# An antibody Fv against a Lacticaseibacillus PepSY domain-containing protein

The starting design was an antibody Fv that sat against a helical stretch of its target, a PepSY domain-containing protein from Lacticaseibacillus. The structures and binding outcomes described here are computational predictions, not experimental measurements.

Target sequence: MSSESSEVTQIEMIRIIKQFRQQGFQGKYGAMQRVAGSDHEYFVALTDAQTAMTGLFRIDLTSNQIEFQYMLDEDHVFAAD

Starting Fv: VH: QVQLVQSGAEVKKPGSSVKVSCKASGGSIRDLVISWVRQAPGQGLEWMGWIFRIYDVLNYAQKFQGRVIITADESSNTAYMELNSLKSEDTAVYYCAKAKYEDDENSPYFELNGFDIWGQGTMVTVSS VL: DIVLTQTPLSLPVSLGDQASISCRSSQSLVDSYGNTHLHWYLQKPGQSPKLLIYKVSNRYSGVPDRFSGSGSGTDFTLKISRVEAEDLGVYFCSQMLEGYPFTFGAGTKLELK

Here is the predicted structure of the unmutated complex.
């Protein structure tokens, strides 16, 4: 796998989950995808423990910013535009 | 001090399955990065996959994808590796091993630093 | 997959000799944080592998200081300053670079002449 691949590694997954948990996000972590051209930004699907709905989030591991993007349905994880 | 103790040797026929256990003591299996590594007689080491329960990580080497199932049971403090559709070339000693890791609580940083504790190995012989 | 090539495959020695084992990687083992993920193990006859050196040059707990590791990028060396009988066995290098399946070198057998 190269730094240009959109597929996250298991170590990247651990780093992402650590930061989500540190900021109080709870739930089931789904698919994760590196933002094209980035080595520190990711899209993350997370099913919220309170609502049971799945949202898409963007995280930047250098700034530790987590931003909600939009809601997903079960059939669309990281769907192409 | 963490210790890993594996189940005993097995003799299997081609086409069958084997499930090897790896019981942890001196620490919770949940906190361990557990890999499975095999060694055919007179040969080198071949990584098969790993599990880490804290982060729900489960990853298989491509060669074994579809034939291997790695699990961990926190209540018995035991990891398992099941290898299906056995062939004669699966004859090997199977090891569980924990990885040494660095996990900085104040940052997202995480890394693995080698396999520092190994089980004693489980010989699996596949013959007709 | 990252291929690790060890040389020599067999290293006959006399006790008290210095020994040197090479491990060459098919690509750099340096991660984006500057850490190099090359490790060394010794497997004595009939035993499980034991960690000797992690991250190129760090001796694992209980490993004698006659063992040292060095190298950078793709080329790595394990040295034993004075071989003792307990050092005989097969030495493996391995890598744990992020994003790749973990792999091992084929081994170097350290044996008496």
């Amino acid at each position: 796998m190269s730094s240009e691949s959109s597929e996250v590694t298991q170590i990247e997954m651990i780093r992402i989950i650590k930061q989500f948990r540190q900021q109080g996000f709870q739930g089931k972590y789904g698919a994760m995808q590196r933002v094209a051209g980035s080595d520190h930004e990711y899209f993350v699907a997370l099913t919220d423990a309170q609502t049971a709905m799945t949202g898409l989030f963007r995280i930047d591991l250098t700034s530790n910013q987590i931003e909600f993007q939009y809601m997903l349905d079960e059939d669309h994880v990281f769907a192409a535009d | 001090q963490v210790q890993l103790v594996q189940s005993g040797a097995e003799v299997k026929k081609p086409g069958s399955s084997v499930k090897v256990s790896c019981k942890a003591s001196g620490g919770s299996i949940r906190d361990l990065v557990i890999s499975w590594v095999r060694q055919a007689p007179g040969q080198g080491l071949e990584w098969m996959g790993w599990i880490f329960r804290i982060y729900d990580v489960l990853n298989y080497a491509q060669k074994f994808q579809g034939r291997v199932i790695i699990t961990a049971d926190e209540s018995s403090n035991t990891a398992y590796m099941e290898l299906n559709s056995l062939k004669s070339e699966d004859t090997a000693v199977y090891y569980c091993a924990k990885a040494k890791y660095e996990d900085d609580e104040n940052s997202p940083y995480f890394e693995l630093n080698g396999f520092d504790i190994w089980g004693q190995g489980t010989m699996v012989t596949v013959s007709s | 997959d990252i291929v690790l090539t060890q040389t020599p495959l067999s290293l006959p020695v006399s006790l008290g000799d210095q020994a040197s084992i090479s491990c060459r990687s098919s690509q750099s083992l340096v991660d984006s944080y500057g850490n190099t993920h090359l490790h060394w193990y010794l497997q004595k006859p009939g035993q499980s592998p034991k960690l000797l050196i992690y991250k190129v040059s760090n001796r694992y707990s209980g490993v004698p200081d006659r063992f040292s590791g060095s190298g950078s990028g793709t080329d790595f060396t394990l040295k034993i300053s004075r071989v003792e009988a307990e050092d005989l066995g097969v030495y493996f290098c391995s890598q744990m670079l992020e994003g790749y399946p973990f792999t091992f070198g084929a081994g170097t057998k350290l044996e008496l002449k």

Numbering is sequential along each chain. Antibody residues are marked HC (heavy chain) or LC (light chain), and unmarked residues belong to the target.

CDR-H2 lay across Q10, M13, I14, I17 and K18, with a backbone hydrogen bond to R21. CDR-H3 covered I11, I14, R15, K18 and the loop residue L61. From the light chain, LC Y33 rested on R15, while LC E98 touched I11 and formed a salt bridge with R15.

## CDR-H2 beside Q10 and I14

The first mutant, HC L58I, changed a leucine that only grazed Q10. It ranked higher than the starting design and became the current lead. The isoleucine still hardly reached Q10, but HC W50 gained contact with I11. The β-branched side chain may have helped indirectly by settling the surrounding strand.

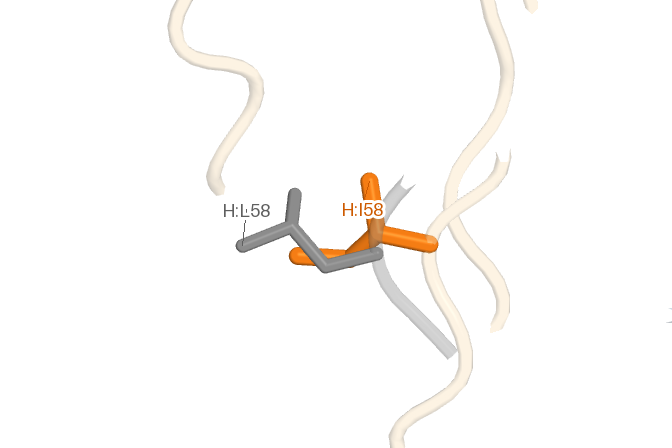
HC L58I, with the old side chain in gray and the new one in orange; target residues, blue in these close-ups, are too distant to appear here. Only one of the repeated predictions is pictured each time, with dashes for its possible hydrogen bonds; the text goes by what most predictions agree on, which may be fewer bonds.

HC F52M replaced a ring that, in the current lead, just brushed I14. The calculation favored this mutation, and it was carried forward. Methionine touched I14 just as lightly, so the contacts did not explain the gain, though a flexible side chain might fit more easily among its neighbors.

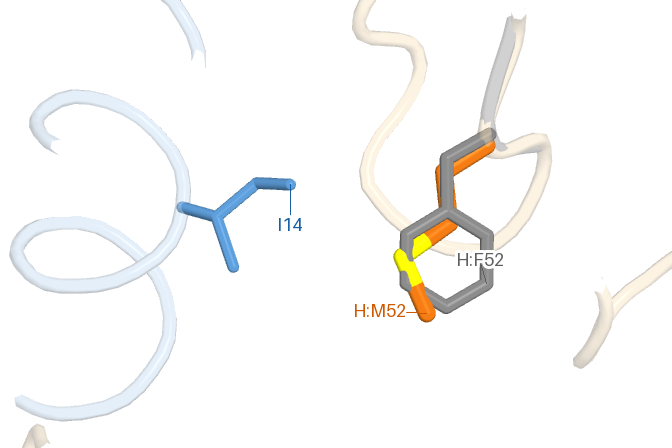
HC F52M beside target I14.

## The heavy-chain loops along the helix

HC F110I altered a CDR-H3 residue that packed against I11, I14 and K18 and hydrogen-bonded to R15 through its backbone. This mutant ranked far lower than the current lead. Isoleucine kept that bond and packed against I14 and R15, but lost I11 and K18, and the HC Y109 backbone bond to K18 also disappeared. A shorter, branched side chain apparently could not span the same surface.

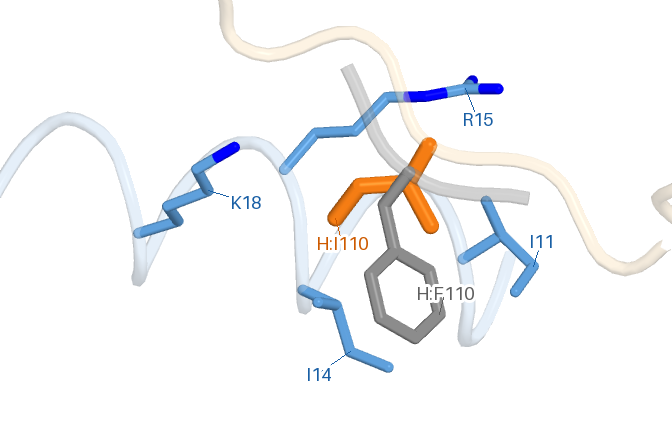
HC F110I with target I11, I14, R15 and K18.

In HC S107T, the original serine made a backbone hydrogen bond to K18. The ranking was essentially unchanged, so serine stayed. Threonine made the same bond, as expected for a contact that does not use the side chain.

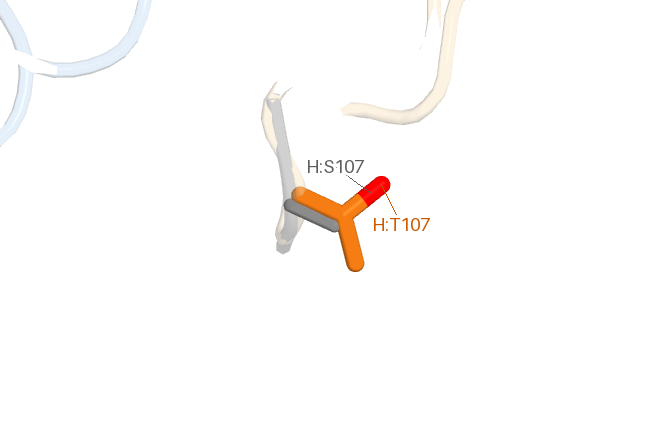
HC S107T, with no target residue near enough to be drawn.

HC E105R reversed the charge of a residue whose backbone bonded to Q22. The calculation showed no clear preference, and the mutation was not kept. Arginine made only glancing contact with Q22, suggesting that neither the bond nor the charge mattered much here.

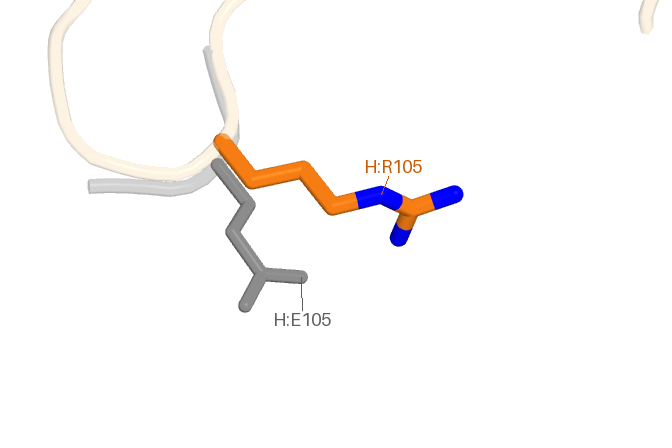
HC E105R, with no target residue in drawing range.

Back in CDR-H2, HC I54L changed a residue with a backbone hydrogen bond to R21. It ranked about level with the current lead, which kept its isoleucine. Leucine preserved the bond, so the branching of the side chain seemed unimportant.

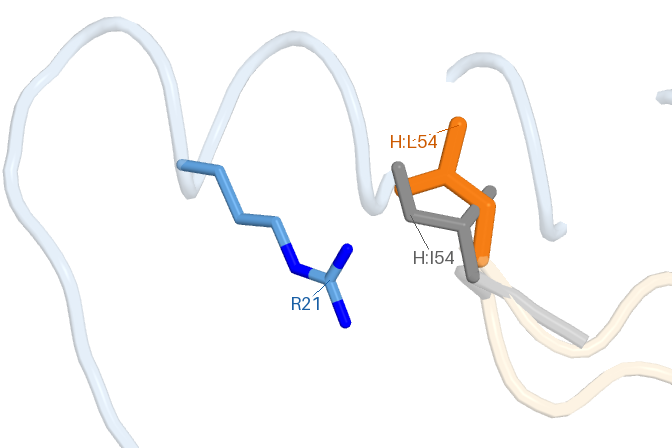
HC I54L next to target R21.

HC D103Q neutralized a CDR-H3 aspartate that lay against K18 and formed a salt bridge with it. The mutation was predicted to weaken binding substantially. Glutamine scarcely contacted K18. Losing a negative charge beside the lysine was one plausible cause, although the short aspartate may also have helped shape the loop.

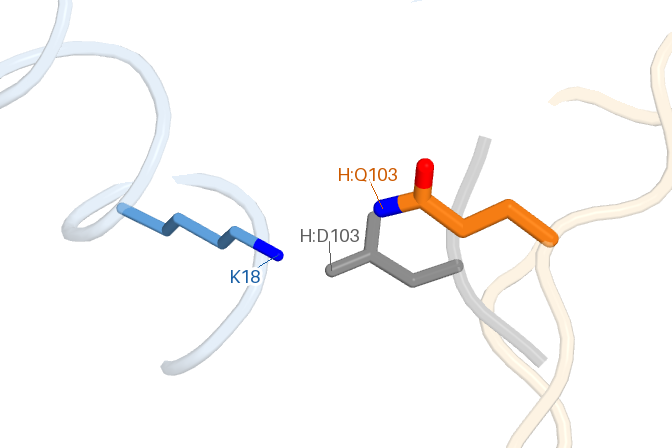
HC D103Q near target K18, with the old binder laid onto the new pose.

## CDR-L1 and CDR-H3 around R15

LC Y33V removed the CDR-L1 ring that rested on R15. Its computed effect was negligible, and tyrosine was retained. Valine made no consistent contact with the target, which implied that this packing was dispensable.

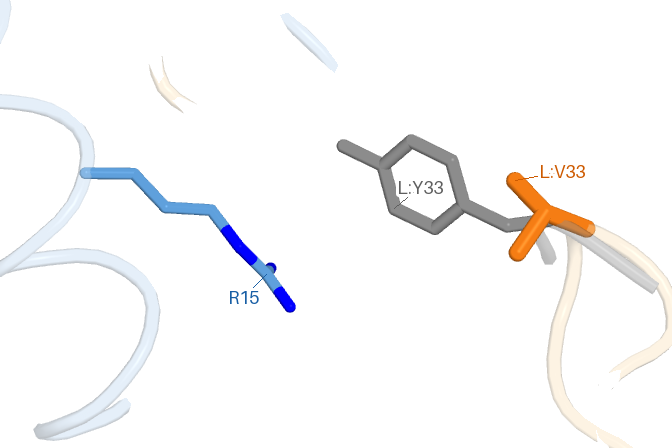
LC Y33V beside target R15.

HC P108D replaced a proline that packed against R15 and L61 and made a backbone hydrogen bond to K18. The mutant was inferior by the score. Aspartate kept both packing contacts but lost the bond. An acid might seem a natural partner for R15, but the proline's compact, rigid ring was probably more useful for holding the loop in shape.

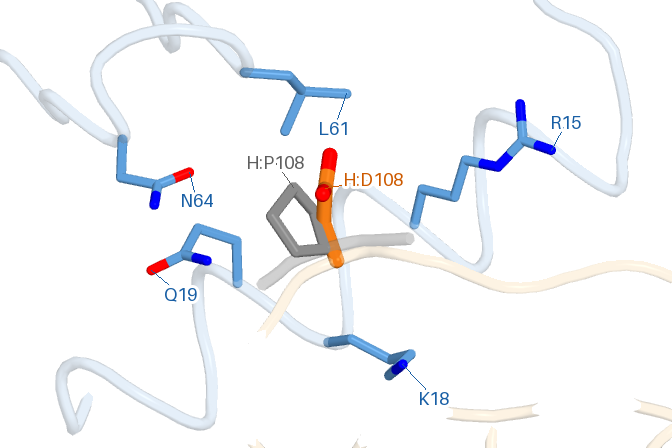
HC P108D among target R15, K18, Q19, L61 and N64.

LC Y33D put an acid in place of the tyrosine lying against R15. The calculation strongly disfavored it, and the Fv could no longer be placed reliably on the target. Since valine had been tolerated, loss of the ring was an unlikely explanation. The added charge may have been the problem in a region that already held LC D31 and LC E98.

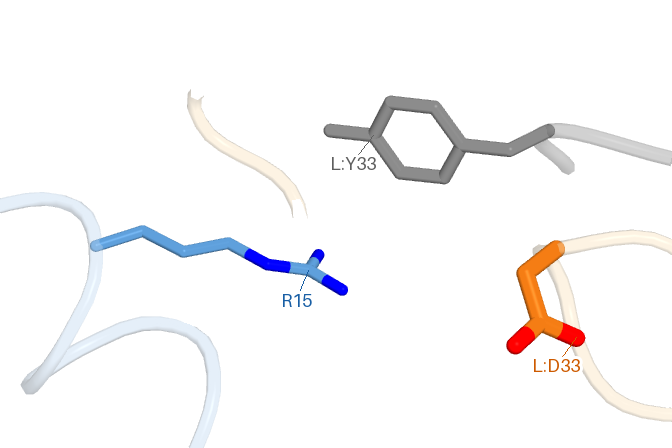
LC Y33D with target R15.

LC D31N removed the charge from a CDR-L1 residue that had no persistent target contact. It was computed to be favorable and became the current lead. Asparagine also stayed off the target, but LC Y33 gained a hydrogen bond to R15. Meanwhile, LC E98 lost its hydrogen bond and packing with T9, and HC D103 lost its salt bridge to K18.

Easing local crowding of negative charge could account for the gain, though the mixed contact changes did not settle it. The result also suggested that the earlier HC D103Q penalty involved more than one salt bridge.

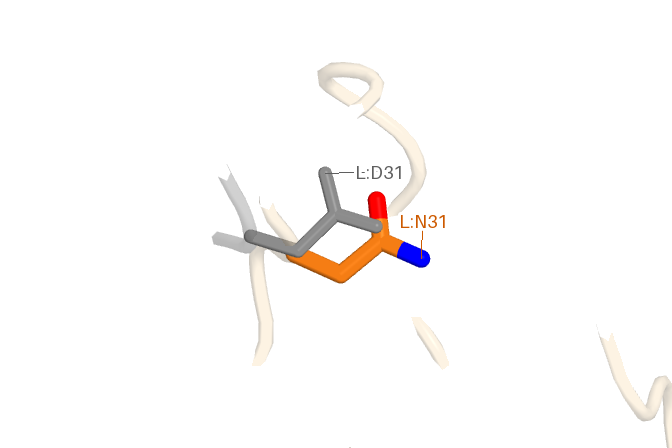
LC D31N, with no target residue close enough to show.

HC E111K reversed the charge of a CDR-H3 glutamate in marginal contact with R15. The mutant ranked much lower, and its modelled position on the target was uncertain. Lysine may have been repelled by R15, or may have disrupted interactions within the Fv. Little direct contact evidently did not make a position free to change.

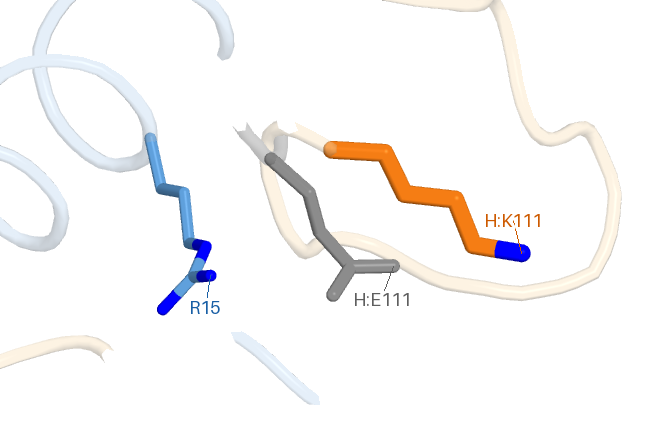
HC E111K near target R15, with the mutant laid onto the earlier design's pose.

## CDR-H3 and CDR-L3

HC S107G removed the side chain of the serine whose backbone bonded to K18. The score hardly moved, and the mutation was not adopted. Glycine kept the bond, while HC D104 gained a salt bridge to K18, HC N106 gained a hydrogen bond to Q22, and HC Y109 lost its backbone bond to K18. As with threonine, the backbone seemed to do the work at this position.

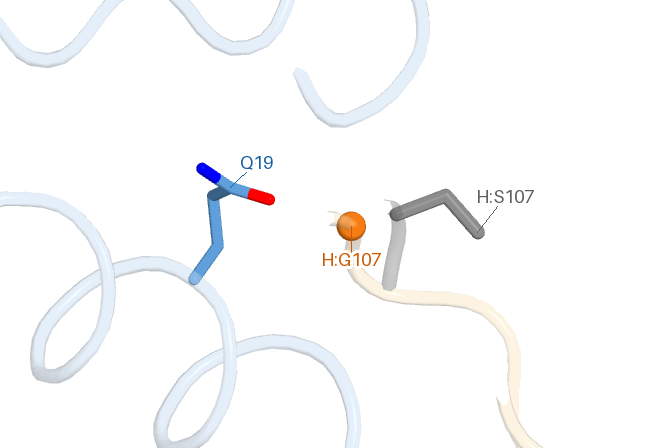
HC S107G near target Q19.

HC F110I was tried again, now with LC D31N present. The phenylalanine still covered I11, I14 and K18 and bonded to R15 through its backbone. Once more, the mutant was far inferior by the score. Isoleucine retained only the backbone bond, and the hydrogen bonds from HC Y109 to K18 and LC Y33 to R15 were lost. HC D103 regained its salt bridge to K18, which apparently could not make up for the missing ring.

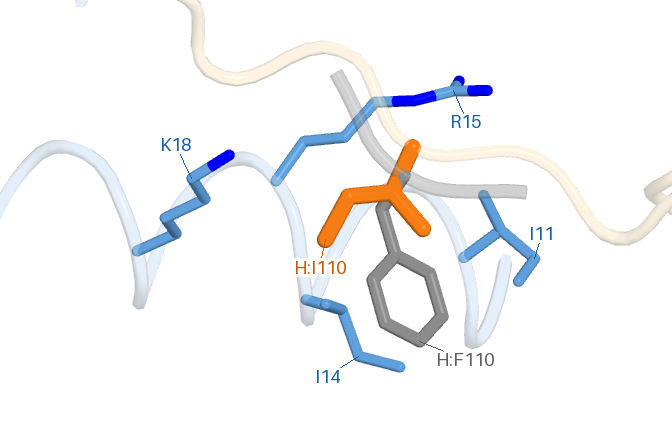
HC F110I in the LC D31N background, with target I11, I14, R15 and K18.

HC F110Y added a hydroxyl to that same ring lying against I11, I14 and K18. This was computed to be highly unfavorable, and no dependable binding pose emerged. The site may have lacked room or a hydrogen-bonding partner for the hydroxyl. Taken with isoleucine, the result pointed to a close fit for phenylalanine.

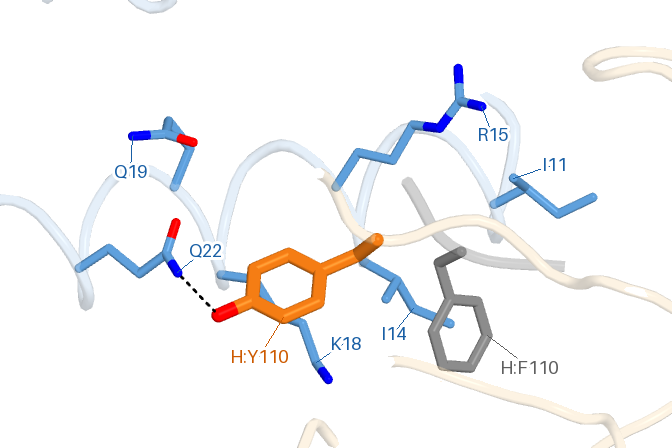
HC F110Y with target I11, I14, R15, K18, Q19 and Q22.

LC E98D shortened the CDR-L3 glutamate that touched I11 and formed a salt bridge with R15. It ranked about the same as the current lead and was not carried forward. Aspartate kept I11 and gained packing and a hydrogen bond with T9, but the salt bridge disappeared, as did the LC Y33 hydrogen bond to R15. The gains and losses may have roughly cancelled.

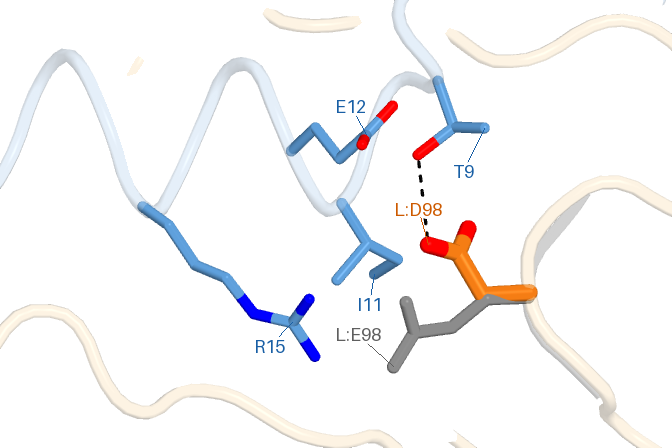
LC E98D with target T9, I11, E12 and R15.

HC P108M put a long, flexible side chain in place of the proline packed against R15 and L61. It was predicted to weaken binding sharply, and the model gave no trustworthy placement. With both an acidic and a hydrophobic replacement disfavored, proline's size and backbone constraint seemed the likely requirement.

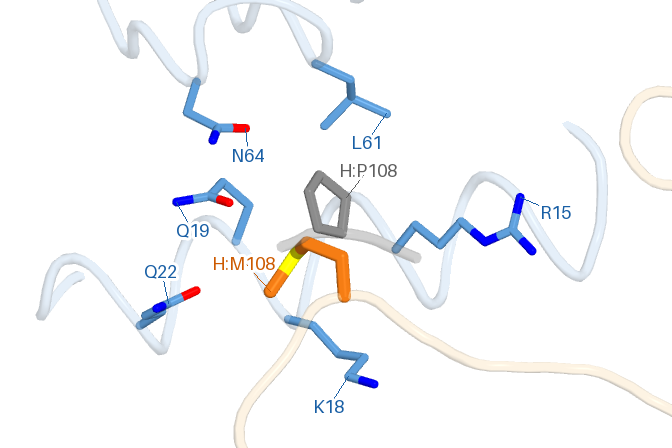
HC P108M among target R15, K18, Q19, Q22, L61 and N64.

## The interface as a whole

The best design combined HC F52M/L58I with LC D31N. It ranked far higher than the starting Fv, and its predicted interface was of moderate confidence. None of the three new residues made substantial target contact, so their benefits were probably indirect.

Final Fv: VH: QVQLVQSGAEVKKPGSSVKVSCKASGGSIRDLVISWVRQAPGQGLEWMGWIMRIYDVINYAQKFQGRVIITADESSNTAYMELNSLKSEDTAVYYCAKAKYEDDENSPYFELNGFDIWGQGTMVTVSS VL: DIVLTQTPLSLPVSLGDQASISCRSSQSLVNSYGNTHLHWYLQKPGQSPKLLIYKVSNRYSGVPDRFSGSGSGTDFTLKISRVEAEDLGVYFCSQMLEGYPFTFGAGTKLELK

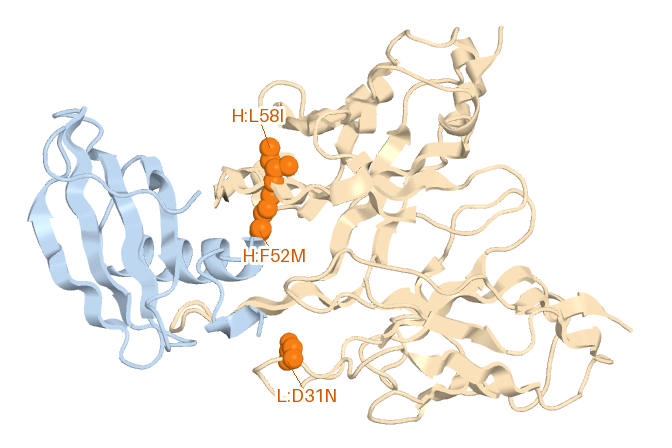
The final complex, with the target in pale blue, the Fv in pale orange and the mutated side chains as orange spheres.

The predictions favored a binder that covered I11 and I14 with nonpolar side chains and offered backbone hydrogen bonds to R15, K18 and R21. In CDR-H3, that meant phenylalanine at HC 110, proline at HC 108 against R15 and L61, and the original acids at HC 103 and HC 111, near K18 and R15. HC W50, Y55, V57 and L112 supplied further packing along the helix, although they were never mutated.

Around that core, the calculation preferred methionine at HC 52, isoleucine at HC 58 and neutral asparagine at LC 31. HC 54, 105 and 107 and LC 98 tolerated the replacements tried, and LC 33 accepted valine. The changes to avoid, by these predictions, were reshaping the HC F110 ring, replacing HC P108, neutralizing HC D103, placing a positive charge at HC 111 and adding an acid at LC 33, even with R15 next to it.